# Designing an antibody against a glycosyltransferase

A lysine on a loop of the target meets both the heavy and light chains of the starting antibody Fv. The target is a glycosyltransferase family 2 protein from Enterobacteriaceae, possibly just one domain of it. All structures and binding outcomes here come from computation, not measurement.

Target: MNNFEHPLFTVVIPNYKRVEELKRALQSIIDQKNFEELVDKIIIVDDKSENVKLIDDTISLLNNNKILHIKNNFKSNAAYTRNQGAKCAKTEWVCFLDSDDSFAADKLINKK

Starting antibody: VH: QVQLLQSGAELVRPGSSVKISCKASGYTFTRYPMHWVKQRPGQGLEWIGQIRPYSGRTHYNGNFRDKATLTADKSSSTAYMHLSSLTSEDSAVYFCARYFTRKDLEDYWGQGTLVTVSA VL: DIQMTQSPASLSVSVGETVTITCRASENIYGHLIWYQQKQGKSPQLLVYAADNLADGVPSRFSGSGSGTQYSLKINSLQSEDFGSYYCQHDLMLAYTFGAGTKLEIK

The predicted pose of the binder on its target:
């Protein structure tokens, strides 16, 4: 039984070309305290990376069903890319994380 | 067990308005969006909009933005849809629904509310 | 809003036949595709979620497939209880739009 009185979080990650940094960013979210209870989806938005297949393959190896990888139809900017992810967020709260950054282990539990 | 119980049929005049209710039971009402769907006689399903009962936040199909207003009463676990400026095109069955989630892989639909707009 | 184009609008088929219903999204929906069955006078019933997962209690003669913008529902060896209307719907974004529906009738 879920005891949370607050909405779940959605994490949006704009990404361009990054693979190993993105993997570390994703792992930092998956490793959050109470991840399963706090996070609805991790939405990665690709800004027309030429290596998007490698990125897709790398994401698949994490084998996490909360990860959604969507792609812009054209090369754009960070604001547009973040907005594309936010359109798919179904939770009351949206957190943004750059693909070259990471969360501290208790980031989300403290934020709620 | 999850139940969505809708208010009864409405017979109304053109130009008037109507408010349909959907009382939820068997789950935590504020944790799940409530959706509304229109079906004209012999026609397909049209998604109207959704509301998050916790915050009152709504999203509408663009075709219904000036027609439907969704609200929710957390204390009674009841969602409402107000339809304004009724015409014969609004004559339909209206459903409320709670969609399946990752944790509950069943969807739940109300029994439908018939609205008849008669000149 | 993402538009869903469903075809055919109707099918007249015999019991035992295999049918395929298709649904095209106006943009990539990343497998966020739902199929419903609706019998006349009833509420819709969940048939398939996430493009290819059968809901509990749905016979194995039903299958969903597809990716990107193109999705299909296949019914193998149609049974008399399978006649009715079928709808696709996406749930990628916050506006959950439906296809126009496919009416499946006895030939």
């Amino acid at each position: 039984m879920n005891n949370f009185e607050h909405p779940l979080f959605t994490v949006v990650i704009p990404n361009y070309k990054r693979v190993e940094e993105l993997k570390r960013a994703l792992q930092s979210i998956i490793d959050q305290k109470n991840f399963e209870e706090l996070v609805d989806k991790i939405i990665i938005v690709d800004d027309k990376s030429e290596n998007v297949k490698l990125i897709d393959d790398t994401i698949s190896l994490l084998n996490n069903n909360k990860i959604l990888h969507i792609k812009n139809n054209f090369k754009s900017n960070a604001a547009y890319t973040r907005n594309q992810g936010a359109k798919c967020a179904k939770t009351e709260w949206v957190c943004f994380l750059d693909s070259d950054d990471s969360f501290a282990a208790d980031k989300l539990i403290n934020k709620k | 067990q999850v139940q969505l119980l809708q208010s009864g049929a409405e017979l109304v005049r053109p130009g008037s308005s109507v408010k349909i209710s959907c009382k939820a039971s068997g789950y935590t009402f504020t944790r799940y969006p409530m959706h509304w769907v229109k079906q004209r006689p012999g026609q397909g399903l049209e998604w109207i909009g959704q509301i998050r009962p916790y915050s009152g936040r709504t999203h509408y199909n663009g075709n219904f933005r000036d027609k439907a207003t969704l609200t929710a009463d957390k204390s009674s676990s009841t969602a409402y849809m107000h339809l304004s400026s009724l015409t014969s095109e609004d004559s339909a069955v209206y459903f409320c629904a709670r969609y399946f989630t990752r944790k509950d892989l069943e969807d739940y639909w109300g029994q439908g509310t018939l609205v008849t707009v008669s000149a | 809003d993402i538009q869903m184009t469903q075809s055919p609008a109707s099918l007249s088929v015999s019991v035992g036949e295999t049918v395929t219903i298709t649904c095209r999204a106006s943009e990539n929906i990343y497998g966020h595709l739902i199929w419903y069955q609706q019998k006349q006078g009833k509420s819709p019933q969940l048939l398939v979620y996430a493009a290819d997962n059968l809901a509990d209690g749905v016979p194995s003669r039903f299958s969903g497939s597809g990716s990107g913008t193109q999705y299909s529902l296949k019914i193998n060896s149609l049974q008399s209880e399978d006649f009715g209307s079928y709808y696709c719907q996406h749930d990628l974004m916050l506006a959950y739009t439906f296809g126009a529906g496919t009416k499946l009738e006895i030939k």

H: and L: mark heavy and light chain residues, and residues without a prefix are the target's. Numbering is sequential along each chain. The baseline is the best design so far.

## Design 1: H:R31T/L:H32I

Problem: If H:R31T/L:H32I were made, would predicted binding suffer?

Solution: Yes, severely. In the baseline, H:R31 in CDR-H1 grazes F4, H6 and L8, while L:H32 in CDR-L1 hydrogen bonds to K41 and rests against L68. The mutant cannot be placed reliably. Isoleucine's side chain cannot hydrogen bond, but either mutation could be responsible. Neither is kept.

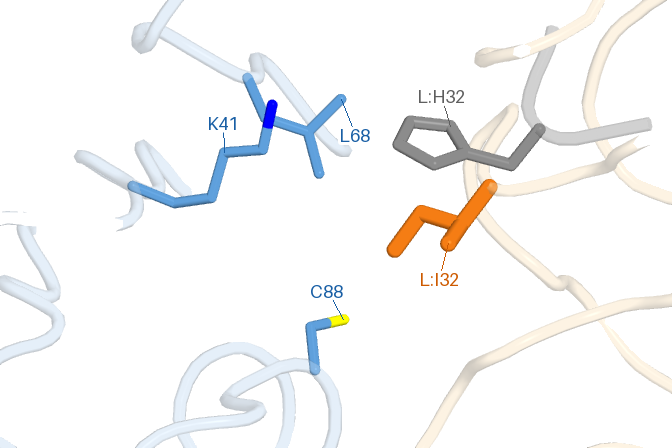
L:H32I, with the old side chain gray, the new one orange, and target residues K41, L68 and C88 blue. Throughout, dashed lines are the polar contacts of just the one model drawn; the discussion ignores those that don't recur across predictions.

## Design 2: L:D91Y

Problem: Is predicted binding worse or better with L:D91Y?

Solution: Far worse. L:D91 in CDR-L3 hydrogen bonds through its backbone to K90, the loop lysine. With tyrosine, no dependable complex emerges, perhaps because a bulky neutral ring suits the lysine less than a small acid does. The baseline stands.

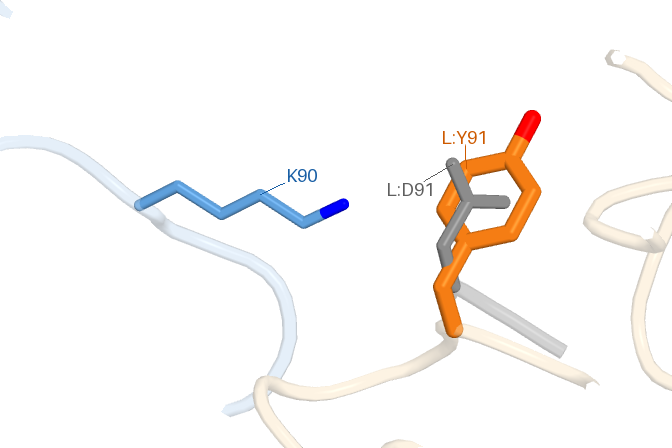
L:D91Y beside target K90.

## Design 3: L:L92Q/L:L94F

Problem: Supposing the baseline acquires L:L92Q/L:L94F, which way would binding move?

Solution: Sharply downward, the prediction says. These CDR-L3 leucines make nonpolar contacts, L:L92 with C88 in a helix and L:L94 with K90. Glutamine adds polarity and phenylalanine bulk, but the resulting pose is uncertain and their effects cannot be separated. Both are dropped.

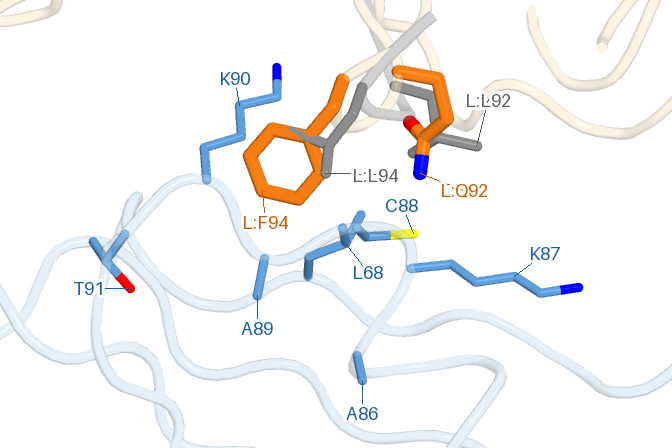
L:L92Q/L:L94F near target K87, C88 and K90.

## Design 4: L:H32Y

Problem: Plainly put, does L:H32Y help or harm predicted binding?

Solution: It helps. Tyrosine gives up histidine's hydrogen bond to K41 and lies against both K41 and L68. The larger ring may better cover the hydrocarbon parts of these strand residues.

Elsewhere, L:D91 gains a salt bridge with K90, L:M93 meets K87 and H:Y54 meets F4, while L:Y96 loses its hydrogen bond to K90. This design becomes the baseline.

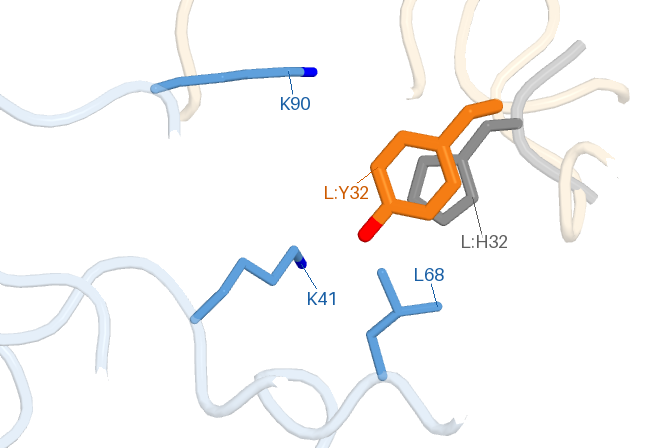
L:H32Y with target K41, L68 and K90.

## Design 5: H:R31S/H:R52G

Problem: If H:R31S/H:R52G were introduced, would modelled binding suffer?

Solution: Yes, greatly. In this baseline H:R31 lies against N3 and E5, and H:R52 in CDR-H2 skims the loop from A89 to E92. The mutant has no trustworthy pose. Losing positive charge near the glutamates may matter, though neither mutation is tested alone. Both arginines stay.

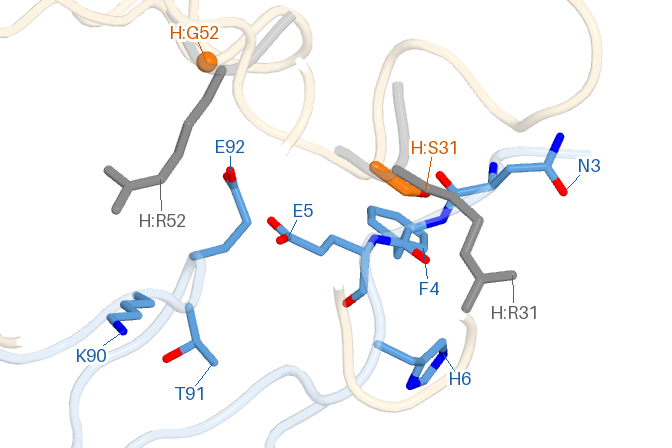
H:R31S/H:R52G near target N3, E5, K90 and E92.

## Design 6: L:L94F

Problem: Is binding expected to be worse or better with L:L94F alone?

Solution: Much worse. L:L94 only brushes K87, yet phenylalanine leaves the antibody without a reliable placement. So light a contact explains little, although the ring may be hard to accommodate in this baseline. The design is set aside.

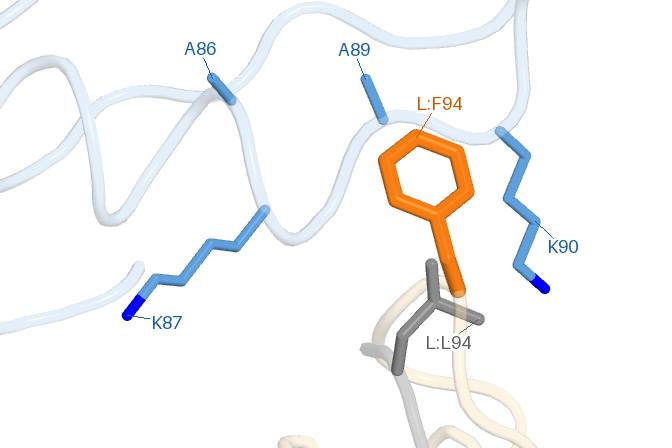
L:L94F beside target A86, K87, A89 and K90.

## Design 7: L:Y30F

Problem: Should the baseline acquire L:Y30F, where would predicted binding go?

Solution: Steeply down. L:Y30 in CDR-L1 covers L68 and I70 and hydrogen bonds to the backbone of K71. Phenylalanine lacks only the hydroxyl but yields no convincing complex, suggesting that this group anchors the ring along the strand. Tyrosine stays.

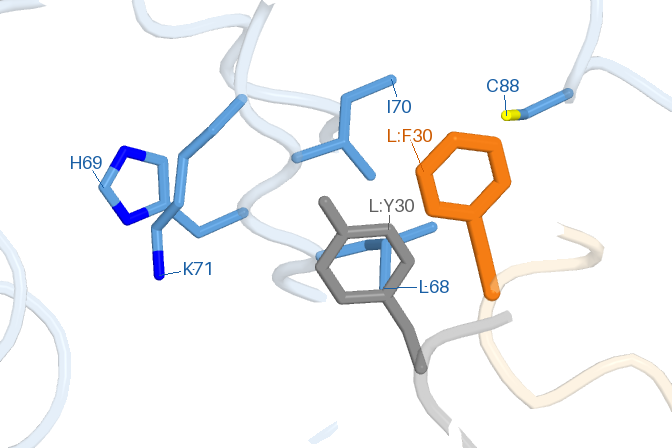
L:Y30F alongside target L68, I70 and K71.

## Design 8: H:R31S/L:L92G

Problem: In plain terms, does H:R31S/L:L92G help or harm?

Solution: It harms predicted binding badly. Serine shortens the side chain that reaches N3 and E5, and glycine removes the one touching C88. The pose becomes uncertain, possibly through lost contact surface at either position or a looser CDR-L3. Neither mutation is kept.

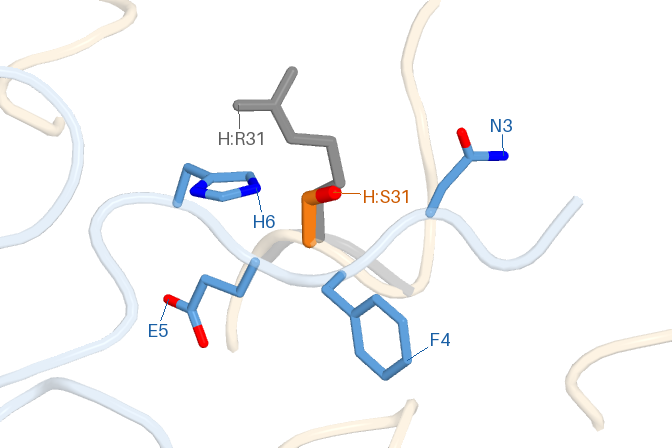
H:R31S near target N3, F4, E5 and H6.

## Design 9: H:R102D/L:L94F

Problem: If H:R102D/L:L94F were made, would binding suffer?

Solution: No, it is predicted to improve. H:R102 in CDR-H3 leans on K66, holding its positive charge near both K41 and K66. Aspartate removes that repulsion, although it sits near the like-charged D40. Where leucine only brushed K87, L:F94 settles against it and forms a backbone-to-backbone hydrogen bond.

The antibody also repositions. H:R52 gains hydrogen bonds to the backbone of A89 and T91, and L:Y30 now presses against K71, while H:Y54 loses its packing with F4 and L:Y32 with K41.

L:L94F alone fared badly on the same baseline, so H:R102D makes the difference, plausibly by allowing a pose that fits the ring. Whether it helps without L:L94F is untested. Both mutations join L:H32Y in the baseline.

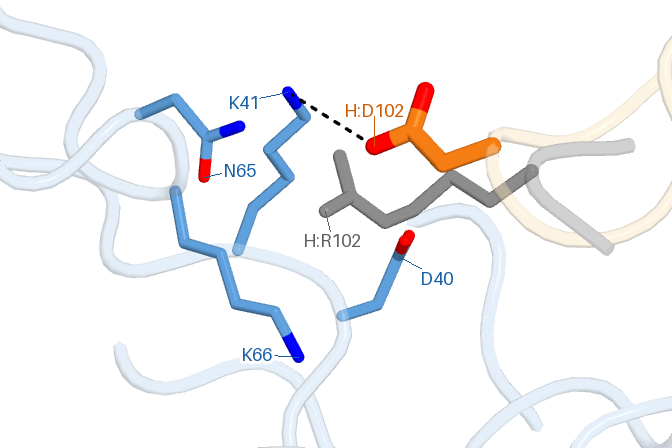
H:R102D with target D40, K41, N65 and K66.

## Design 10: H:Y54G/L:Y96F

Problem: Is modelled binding worse or better with H:Y54G/L:Y96F?

Solution: Far worse. H:Y54 in CDR-H2 rests against E92, and L:Y96 in CDR-L3 lightly contacts K87, A89 and K90. Removing the former's ring and the latter's hydroxyl leaves no credible pose, and this pair cannot show which loss matters. The baseline stands.

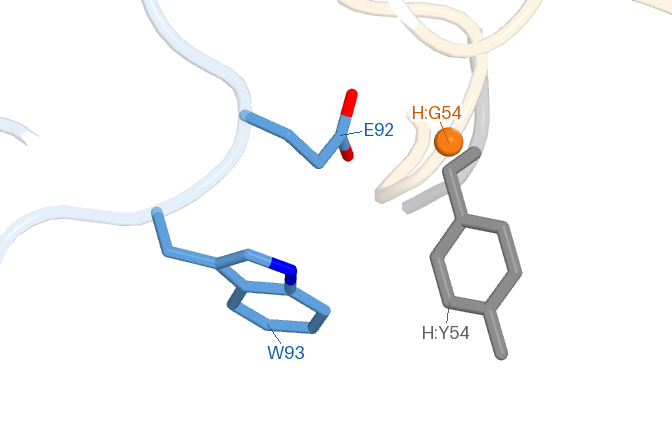
H:Y54G beside target E92 and W93.

## Design 11: H:P53T/H:L105P

Problem: Imagine the baseline acquires H:P53T/H:L105P. Which way would computed binding move?

Solution: A long way down. Neither position holds a steady target contact before or after. Yet L:Y30 loses its packing with K71, and L:F94 its backbone hydrogen bond with K87. Removing a proline from CDR-H2 or adding one to CDR-H3 may act indirectly through loop shape. Both are dropped.

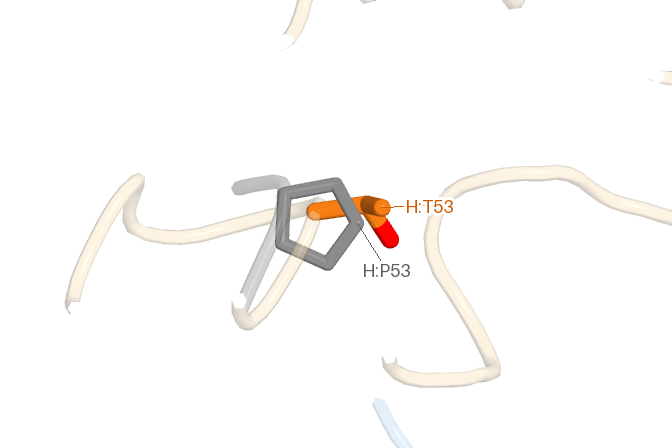
H:P53T, with no target residue near enough to draw.

## Design 12: H:Y54G/H:K103S

Problem: Simply put, does H:Y54G/H:K103S help or harm predicted binding?

Solution: It harms it greatly. Glycine removes the ring lying against E92, and serine shortens H:K103, a CDR-H3 residue at the fringe of F4 and E5. The complex cannot be modelled with confidence, and either mutation might be the cause. Neither is carried forward.

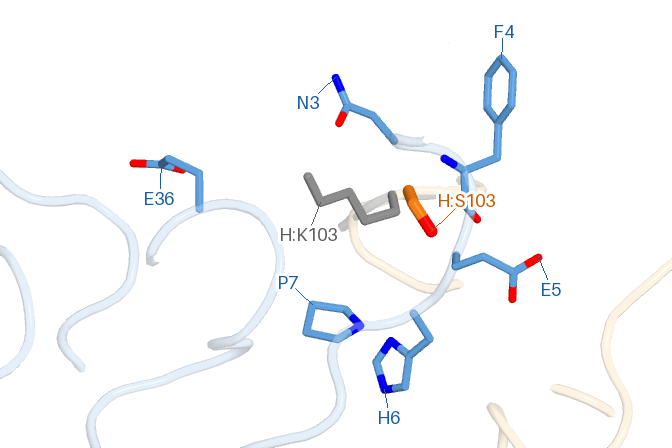
H:K103S near target F4, E5, H6 and E36.

## Design 13: H:K103S

Problem: If only H:K103S were made, would predicted binding suffer?

Solution: Yes, heavily. Lysine merely grazes F4 and E5, yet serine gives no dependable pose. The contacts do not explain so large an effect, though longer-range attraction to E5 may contribute. Lysine stays.

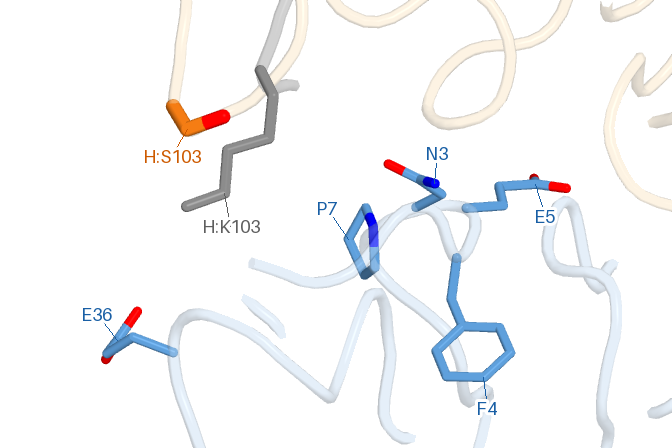
H:K103S with target F4, E5, P7 and E36.

## Design 14: H:K103S/L:Y96F

Problem: Is computed binding worse or better with H:K103S/L:Y96F?

Solution: Much worse. The baseline contacts are slight, H:K103 near E5 and L:Y96 near K90, and the mutant's placement is unresolved. Since H:K103S is damaging alone, this says little about the tyrosine hydroxyl. The baseline is unchanged.

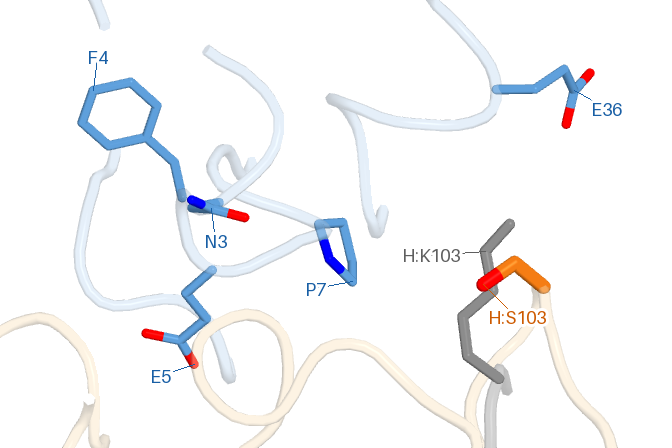
H:K103S alongside target N3, F4 and E5.

## Design 15: H:Y32S/L:D91E

Problem: Were the baseline to acquire H:Y32S/L:D91E, where would binding head?

Solution: Sharply downward, by prediction. H:Y32 in CDR-H1 lies against target H6, whereas serine makes no lasting contact. L:E91 retains the salt bridge with K90 but loses the backbone hydrogen bond.

The antibody moves, with H:T30 and H:R31 bonding to the backbone of N3 and N2, respectively. H:R52 leaves A89 and T91 for a salt bridge with E5, and H:Y54 leaves E92. The new contacts apparently cannot replace the old, whichever mutation drives the move. Neither is kept.

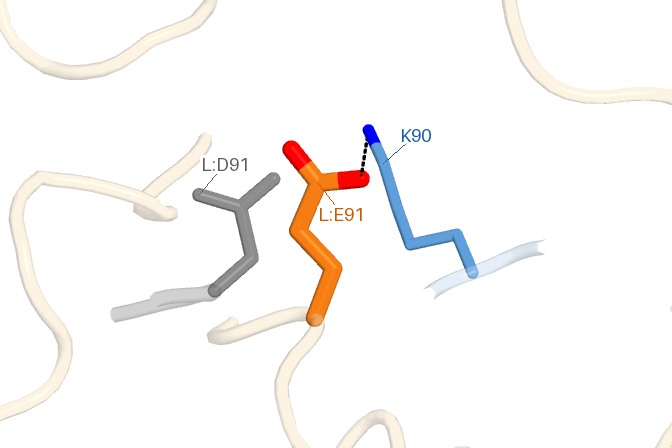
L:D91E beside target K90.

## Design 16: H:Y54G

Problem: Plainly, does H:Y54G alone help or harm?

Solution: It harms predicted binding severely. Without the ring that rests against E92, no reliable complex is found. Lost packing, extra flexibility in CDR-H2, or both could account for this. Tyrosine remains.

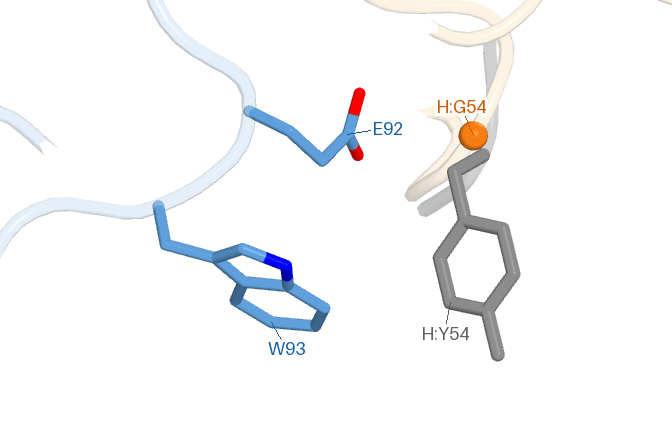
H:Y54G with target E92 and W93.

## Design 17: L:D91F

Problem: If L:D91F were made, would modelled binding suffer?

Solution: Yes, drastically. L:D91 holds K90 by a salt bridge and a backbone hydrogen bond. Phenylalanine cannot pair with the charge, and the pose is uncertain. As with tyrosine earlier, an aromatic ring seems a poor substitute here. Aspartate stays.

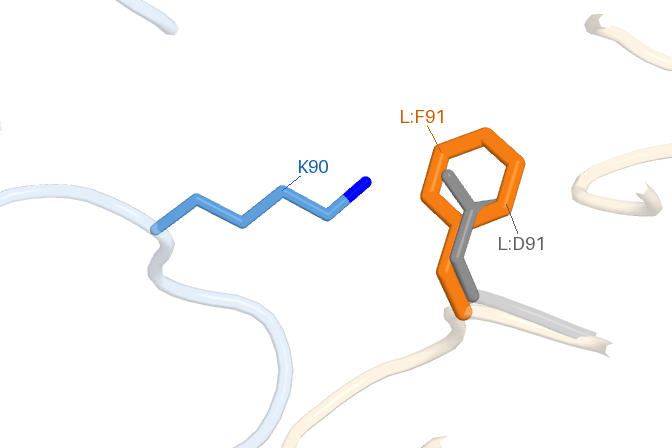
L:D91F next to target K90.

## Design 18: H:Y99L/H:K103S

Problem: Is predicted binding worse or better with H:Y99L/H:K103S?

Solution: Worse. Neither H:Y99 in CDR-H3 nor its replacement touches the target consistently. H:S103 skims H6 and P7, where lysine skimmed F4 and E5. As the antibody moves, H:T30 bonds to the backbone of N3, H:P33 meets E5, H:R52 trades A89 and T91 for a salt bridge with E5, and H:Y54 leaves E92. H:Y99L may soften the cost of H:K103S, but the baseline stands.

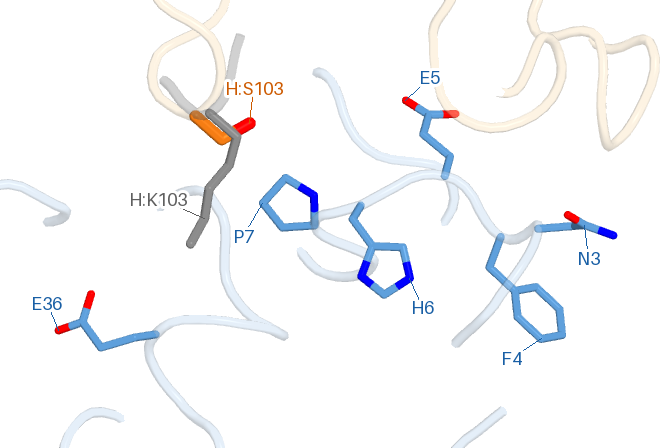
H:K103S near target F4, E5, H6 and P7.

## The resulting antibody: H:R102D/L:H32Y/L:L94F

Design 9 is the best overall. It is predicted to bind far better than the starting antibody, with moderate confidence in its modelled interface.

Final antibody: VH: QVQLLQSGAELVRPGSSVKISCKASGYTFTRYPMHWVKQRPGQGLEWIGQIRPYSGRTHYNGNFRDKATLTADKSSSTAYMHLSSLTSEDSAVYFCARYFTDKDLEDYWGQGTLVTVSA VL: DIQMTQSPASLSVSVGETVTITCRASENIYGYLIWYQQKQGKSPQLLVYAADNLADGVPSRFSGSGSGTQYSLKINSLQSEDFGSYYCQHDLMFAYTFGAGTKLEIK

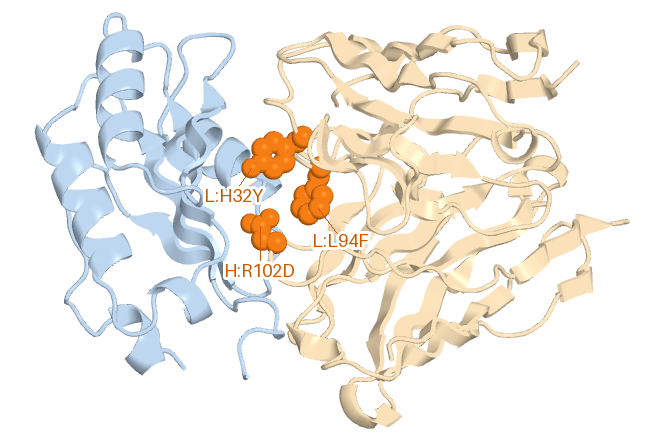
The whole final complex, with the target pale blue, the antibody pale orange, and the H:R102D/L:H32Y/L:L94F side chains as orange spheres.

## What this target wants

At K90, the predictions favor a short acid, L:D91. Along the neighboring strands they favor tyrosines: L:Y32 against L68, and L:Y30 against I70 with a hydrogen bond to the K71 backbone. Hydrophobic L:L92, L:M93 and L:F94 cover the helix at K87 and C88, although phenylalanine is favored only alongside H:R102D, which removes a positive charge near K41 and K66.

On the heavy chain, the favored pose has arginine H:R52 bonding to the backbone of A89 and T91, with aromatic H:Y54 and small, polar H:S55 at E92. H:R31 and H:Y32 meet target H6, and lysine is preferred over serine at H:K103 despite its faint contacts.

The predictions argue against aromatic replacements for L:D91, removing the hydroxyl of L:Y30 or the ring of H:Y54, and trading the hold on the A89 to E92 loop for contacts near the target's N-terminus. They also favor judging mutations in context, since a side chain that is costly alone can belong to the best combination.